A binder for this site on a DUF874 family protein from Helicobacter pylori faces a mixed chemical problem. The target offers a helix on which leucine and aromatic rings lie among acids and polar side chains, with a strand alongside. Covering the greasy parts means also accommodating polar neighbors that would otherwise face water.

Target sequence: WKYSGLTIATSLLLAACSAGDTDKQIELEQEKQKTSNIETNNQIKVEQEKQKTEQEKQKTEQEKQKTEQQKQKTINTQRDLIKEQKDFIKYAEQNCQENHNQFFIKKLGIKGGIGIEVEAECKTPK

The starting design, a 65-residue minibinder: SELLKQLIKQYEAWTKVLASLEKQLEEAEKDPDKKDMAKFLKHMIKKAKKILKKIGELIAQEANQ

Here is the predicted structure of the unmutated complex.
Amino acid sequence: WKYSGLTIATSLLLAACSAGDTDKQIELEQEKQKTSNIETNNQIKVEQEKQKTEQEKQKTEQEKQKTEQQKQKTINTQRDLIKEQKDFIKYAEQNCQENHNQFFIKKLGIKGGIGIEVEAECKTPK
Amino acid sequence: SELLKQLIKQYEAWTKVLASLEKQLEEAEKDPDKKDMAKFLKHMIKKAKKILKKIGELIAQEANQ
């Protein structure tokens, strides 16, 4: 049993060192886990902000598309209005020239603005 | 808006044109010798109503912006 007391003392010394080292390892692991949790929570917050930003971008794009459709409807209506006014004047001029009708269209007094020229007169020959 | 003011002015002007055409049609329909004038006036009234409809649509579109 040579060194049985030394073996016991060595075992007690190793046990004391192991207990102290285990406590430091536990504290180090708890600090690493705290740091990892903070990093994970920050990454979740960043991803949540990216999702919010993408949702706002989609909402803005949908509103832009709706606005562009309304713009196109307005442009088409303006084009049709100009065409109908030109057709009105053309029809009045043709009838005045071909049939000598006593029809009068007074000047509407509206020039420019929306690209509309509305001016028509049909005078009766003396 | 300036565009809206211009559209309203045009609507009022074309309303007066339509009213004048309708009055002339009423007089022409009382005279059998003015059958061709009445037919022409009916076509002009139809065209004026289309113009007023388009101006009204532009007014509604501008008021909604």

All structures and effects here were computed, by modelling each complex and comparing predicted interfaces, and none was measured. Residue numbers up to 65 belong to the binder, and higher ones to the target. The binder's second helix ran along the target helix from T74 to N95, while its first helix reached toward the strand. The starting design served as the current lead.

The first mutant changed L to F at position 21, K to Y at position 50 and K to R at position 54, and was predicted to be neutral. F21 added the target's I105 to its contacts, and Y50 settled against E84. R54 kept the salt bridge to D80 but let go of L81. The larger side chains brought no net benefit, and the current lead stayed.

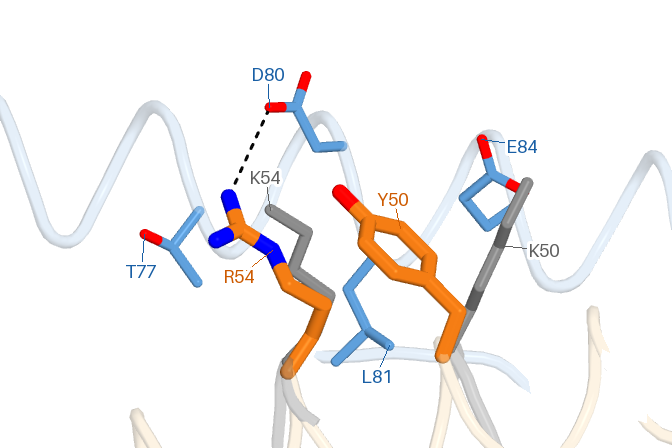
K to R at position 54 and K to Y at position 50 near target T77, D80, L81 and E84, with old side chains gray, new ones orange and target residues blue. Each close-up shows one of several predicted models, with close polar atoms joined by dashes; the text counts only contacts that most of the models share.

Changing L to F at position 41, M to R at position 44 and I to G at position 55 gave a large predicted loss. The mutant could not be placed reliably on the target. M44 had nestled among the target's F88, Y91, A92 and F103, an awkward home for a charge, while L41 had touched F103 and I55 had covered L81. Glycine also tends to weaken helices, so there were several possible causes.

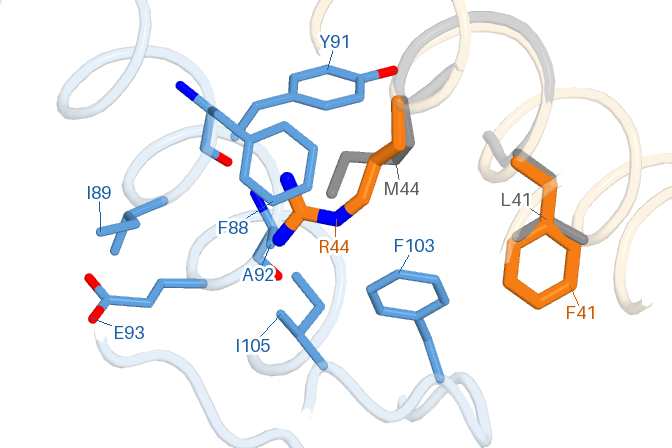
M to R at position 44 and L to F at position 41, laid onto the earlier design's pose near target F88, Y91, A92 and F103.

The next mutant, with K to Y at position 9, Q to K at position 10 and I to Y at position 51, was computed to be strongly unfavorable. No dependable binding arrangement emerged. Q10 had rested on the target's I110, which K9 only grazed. I51 had fitted against E84, Q85 and F88, where a tyrosine may have been too long.

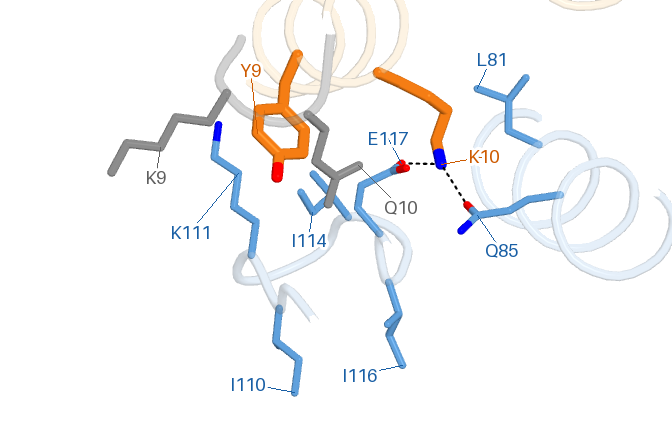
Q to K at position 10 and K to Y at position 9, near target I110, K111 and I114.

Together, H to Y at position 43, I to H at position 51 and L to Y at position 58 were predicted to be harmless, though no improvement. Y43 stayed on the target's Y91. H51 gave up F88 but hydrogen-bonded to E84 and Q85, and Y58 hydrogen-bonded to D80 while lying against T77 and L81. These bonds may have compensated for lost packing. The current lead was unchanged.

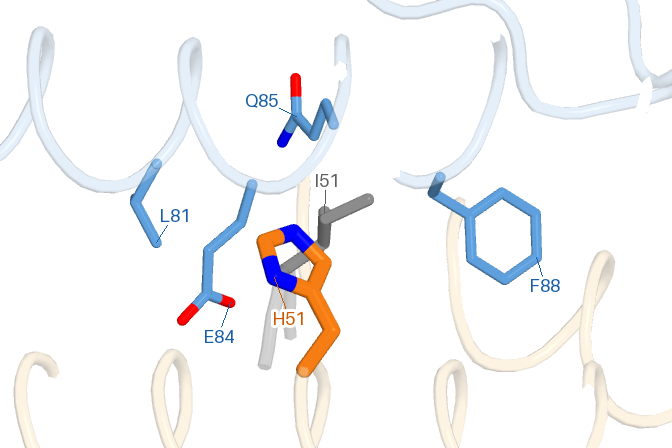
I to H at position 51, beside target L81, E84, Q85 and F88.

Replacing F with Y at position 40 and M with K at position 44 was predicted to be severely deleterious. The complex no longer had a trustworthy model. Both original side chains had packed against the target's Y91, A92 and F103. Tyrosine added only a hydroxyl, whereas lysine brought a charge into this greasy cluster, making position 44 the likelier culprit.

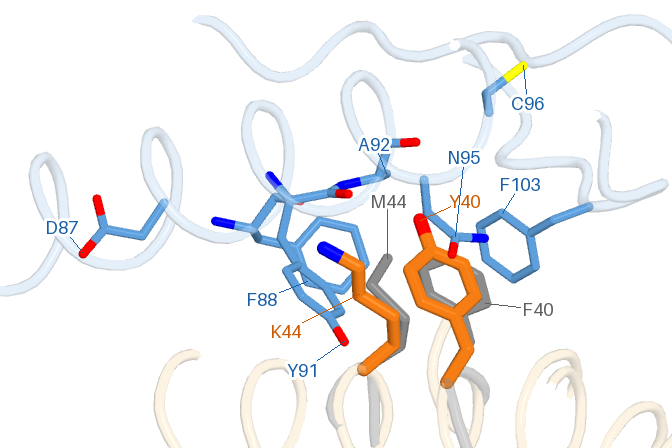
M to K at position 44 and F to Y at position 40, laid onto the earlier design's pose near target F88, Y91, N95 and F103.

A mutant with K to E at position 47 and Q to E at position 61 badly underperformed in silico. Its position on the target was uncertain. K47 had stretched across the target's F88 and Y91, and Q61 had hydrogen-bonded to T74. One plausible explanation is that E47 brought a negative charge too close to the acidic E84 and D87.

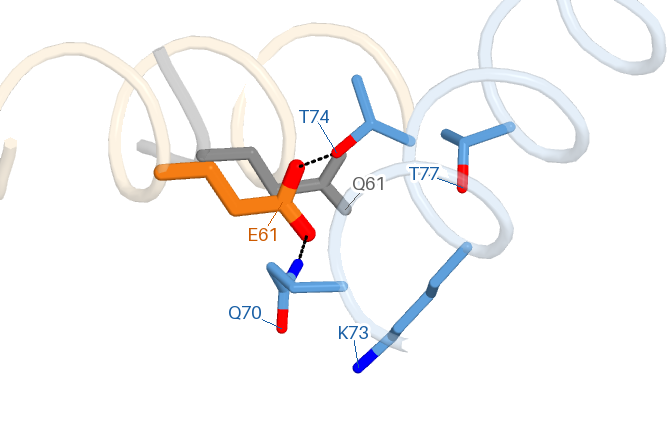
Q to E at position 61, near target K73, T74 and T77.

With L to Y at position 3 and I to D at position 51, the prediction was a large loss. Again, no convincing complex formed. L3 had leaned on the target's I114. Aspartate at 51 would cover little of F88 and place an acid beside E84, which could explain the result, although the tyrosine may have contributed.

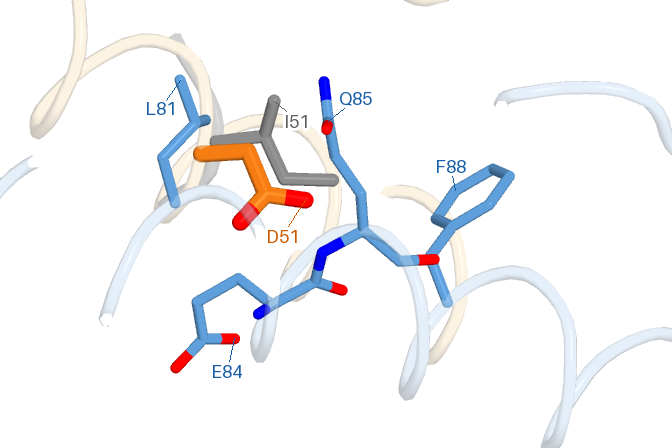
I to D at position 51, laid onto the earlier design's pose beside target E84, Q85 and F88.

Changing T to S at position 15 and H to F at position 43 was predicted to be helpful. Position 15 had no lasting contact with the target before or after. F43 lay on Y91 as histidine had, and its less polar ring may have suited that surface better. Nearby, the binder's K47 gained a salt bridge to E84, while M37, F40 and M44 shed some packing. Both edits were carried forward in the current lead.

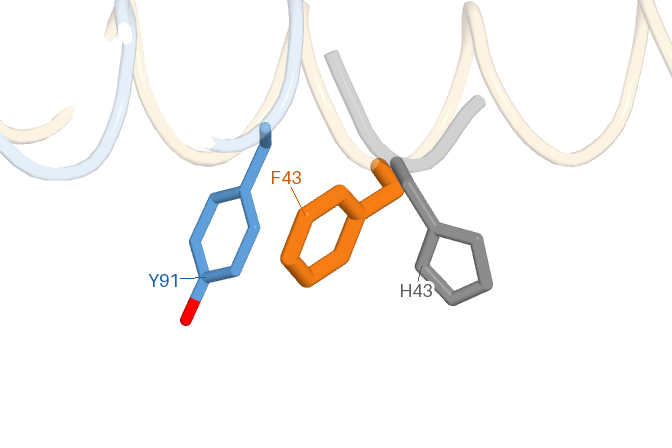
H to F at position 43, against target Y91.

The combination of L to A at position 21, L to E at position 41 and K to R at position 54 was computed to be neutral. A21 lost the target's F88, and E41 gave up a faint touch on F103, suggesting that neither leucine was essential. R54 paired with both D80 and E84, but K47 lost its own bridge to E84, perhaps a simple exchange of partners. The edits were not kept.

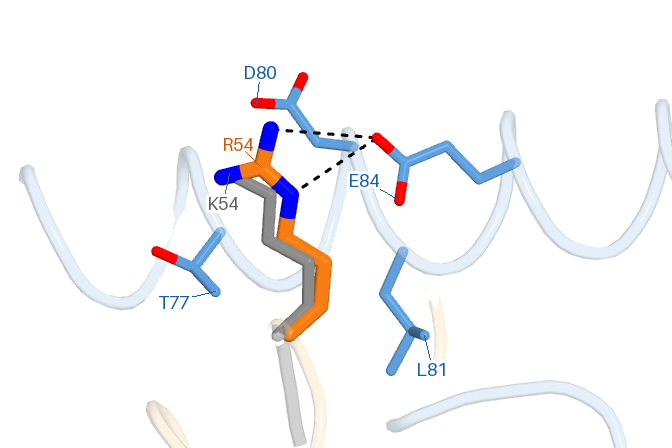
K to R at position 54, near target T77, D80, L81 and E84.

A mutant carrying K to E at position 9 and K to L at position 54 outperformed the current lead in silico. E9 formed a salt bridge with the target's K111, where lysine had made no stable contact. L54 surrendered the bridge to D80 and packed against T77, D80, L81 and E84. Even acidic side chains have carbon stems, and leucine may have profited from covering them along with L81. The pair joined the current lead, their separate contributions unresolved.

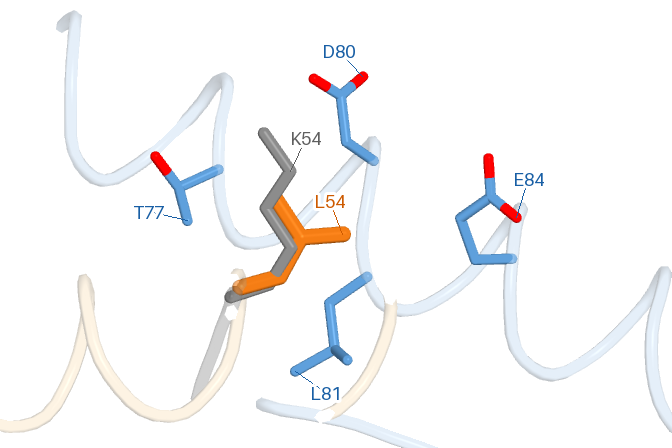
K to L at position 54, among target T77, D80, L81 and E84.

Trimming E to A at position 9 and L to A at position 58 was predicted to be harmful. The bridge to the target's K111 disappeared. L58 had covered T77 and Q78, whereas alanine hardly reached T77, and the neighboring L54 lost that threonine too. Position 58 may need some bulk, which would fit the earlier tolerance of tyrosine.

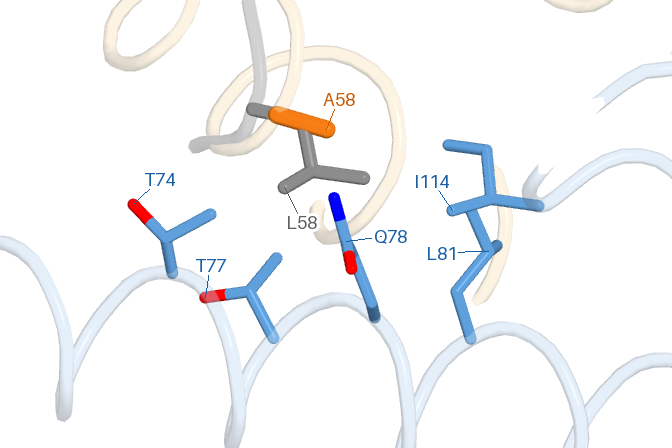
L to A at position 58, near target T77, Q78 and L81.

Changing I to N at position 51, L to M at position 54 and I to M at position 55 was computed to be highly unfavorable. Both methionines kept their predecessors' target partners. N51, however, held only Q85, losing L81, E84 and F88, and the bridge from E9 to K111 also vanished. The contacts pointed toward the small, polar asparagine, though it was not tested alone.

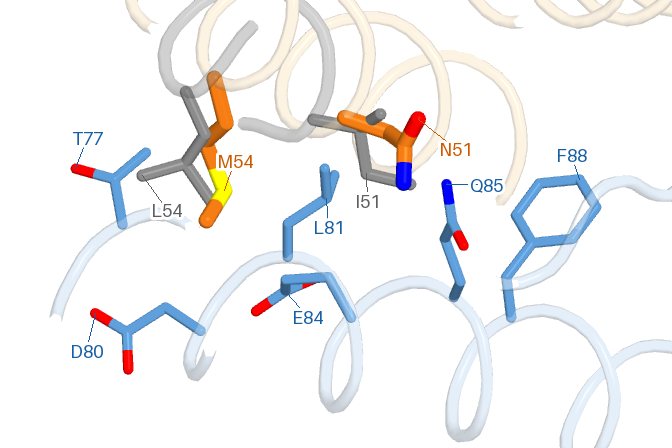
L to M at position 54 and I to N at position 51, along target L81, E84, Q85 and F88.

The pairing of E to R at position 9 with F to Y at position 40 was predicted to be neutral, leaving the current lead in place. R9 lost the bridge to the target's K111, so that bridge appeared dispensable. Y40 kept N95 but left Y91. Its acceptance here strengthened the suspicion that K44 had caused the earlier loss.

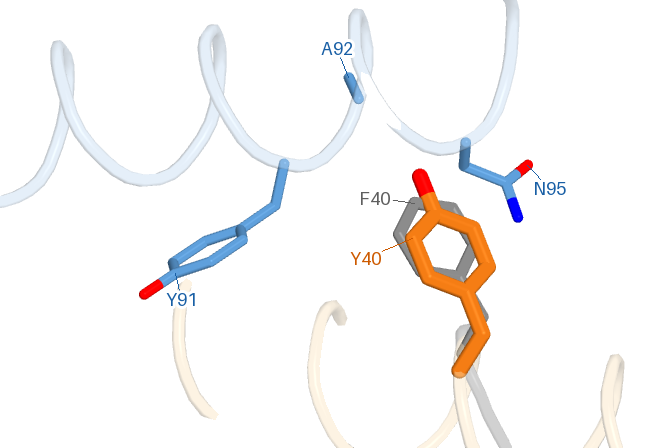
F to Y at position 40, near target Y91, A92 and N95.

A mutant with K to N at position 16, K to I at position 47 and Q to I at position 61 matched the current lead in silico without displacing it. Position 16 stayed clear of the target. I47 traded salt bridges with E84 and D87 for packing on F88, while keeping Y91. I61 exchanged the hydrogen bond to T74 for contact with K73. Nonpolar contact apparently could stand in for these polar interactions.

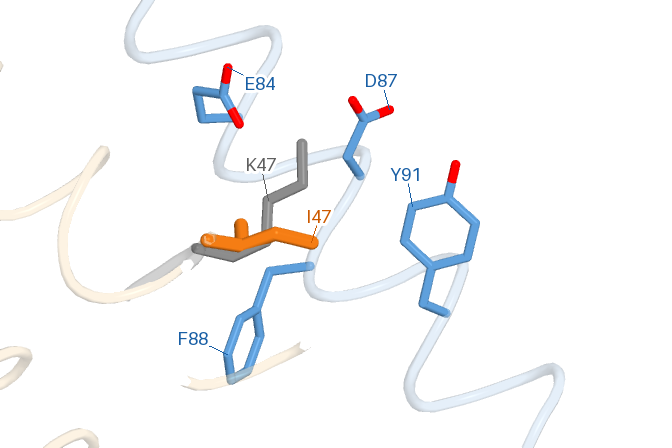
K to I at position 47, near target E84, D87, F88 and Y91.

Changing K to N at position 34, F to K at position 43 and L to K at position 54 gave a predicted loss. Position 34 sat in a loop, away from the interface. K43 still touched the target's Y91, but without a ring. K54 regained the bridge to D80, while the bridges from E9 and K47 disappeared. The result was consistent with a preference for nonpolar side chains at 43, 54 or both.

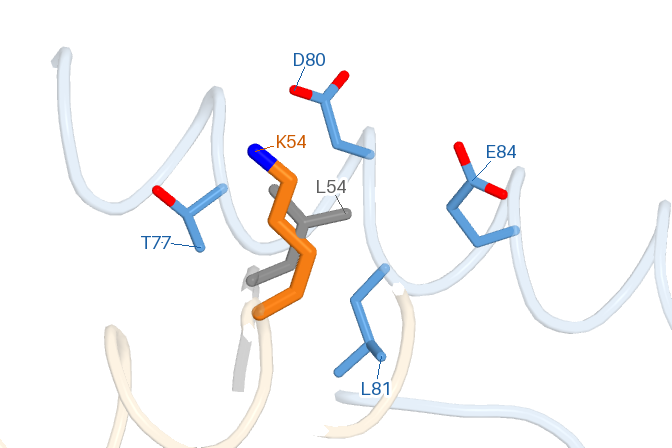
L to K at position 54, beside target T77, D80, L81 and E84.

Next came Q to N at position 10, A to H at position 13 and K to R at position 23, together predicted to be beneficial. Q10 had only brushed the target, but the shorter N10 hydrogen-bonded to Q85 and packed on G115. H13 reached E117 and V118, which alanine had not held, and hydrogen-bonded to the V118 backbone. R23 made no lasting contact.

The binder's Q6 also gained a hydrogen bond to the backbone of G112, and W14 gained bonds to Q85 and the I116 backbone. An exposed strand edge offers unpaired backbone groups, and satisfying them probably helped seat the first helix. All three edits entered the current lead.

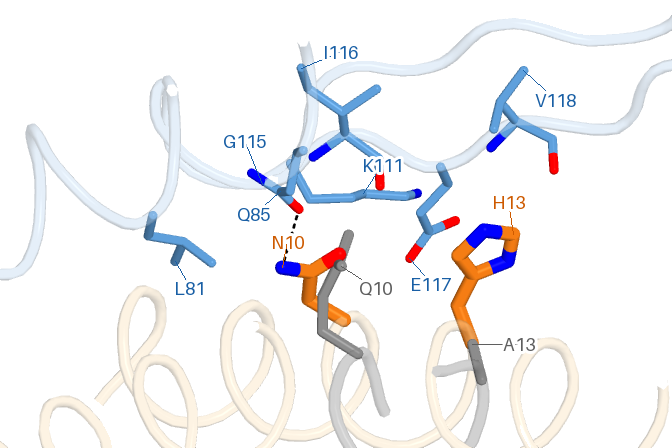
Q to N at position 10 and A to H at position 13, near target Q85, G115, E117 and V118.

The edits K to N at position 16 and E to Q at position 22 were predicted to be harmless. Both removed a charge from the first helix at positions that did not engage the target before or after. Neither was retained.

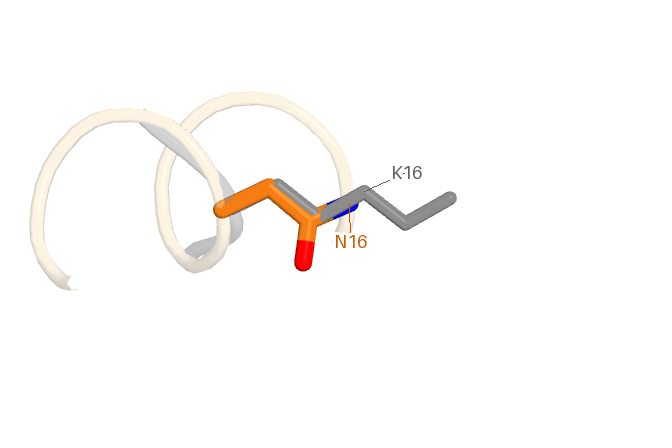
K to N at position 16, with no target residue close enough to draw.

Changing L to I at position 7, I to Y at position 51 and Q to Y at position 61 was predicted to be very harmful. The mutant had no reliable placement. L7 had only skimmed the target's I114, and Q61's bond to T74 had already proved expendable. Tyrosine at 51 had now featured in two large losses, suggesting a poor fit against E84, Q85 and F88.

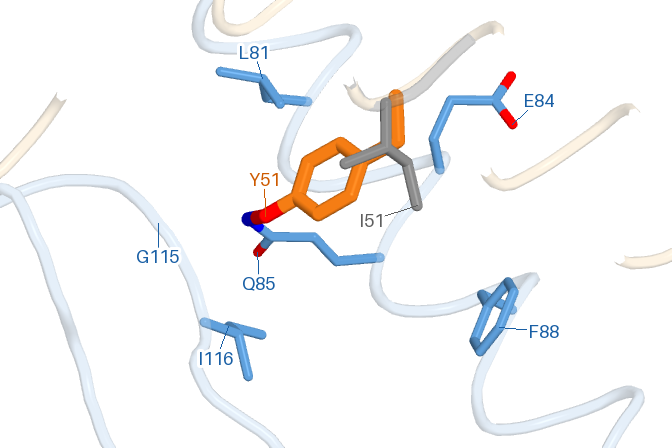
I to Y at position 51, near target L81, E84, Q85 and F88.

A mutant with E to Q at position 22 and K to R at position 50 was computed to be neutral. Position 22 remained out of contact, and R50 lay against the target's E84 much as lysine had. The current lead stood.

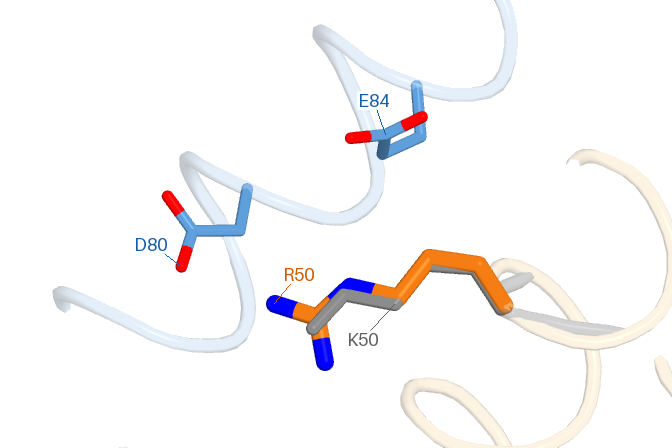
K to R at position 50, near target D80 and E84.

The best design overall carried E9, N10, H13, S15, R23, F43 and L54. It far outperformed the starting design in silico, and its interface was predicted with confidence.

Final sequence: SELLKQLIENYEHWSKVLASLERQLEEAEKDPDKKDMAKFLKFMIKKAKKILKLIGELIAQEANQ

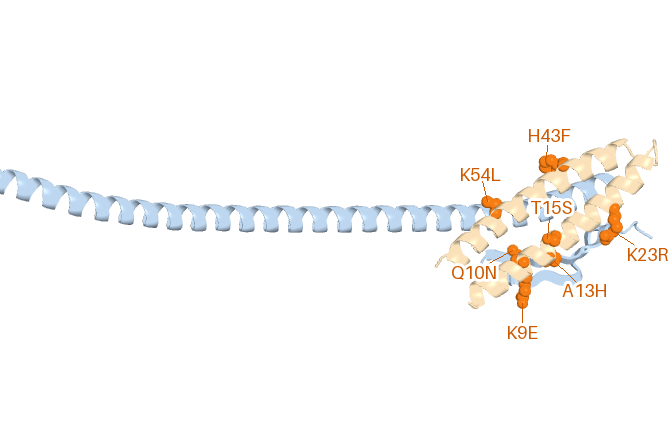
The final complex, with the target pale blue, the binder pale orange and side chains that differ from the start as orange spheres.

For this target, the predictions favored a largely nonpolar stripe along the binder's second helix. That meant aromatic rings at 40 and 43 against the target's Y91, methionine at 44 among F88, Y91 and A92, and isoleucine at 51 against E84, Q85 and F88. L54, I55 and L58 continued the stripe over L81 and T77. On the first helix, they favored W14 against F88 and Q85, flanked by polar side chains such as N10 and H13 that could hydrogen-bond to Q85 and the strand backbone.

Individual salt bridges appeared replaceable, and positions 16, 22 and 50 accepted the edits tried. The predictions argued against a positive charge at 44, an acid at 47, glycine at 55, alanine at 58, and tyrosine, aspartate or asparagine at 51, although histidine was tolerated there. Each of those warnings came from mutants with several edits, so they remain inferences, best supported at positions 44 and 51.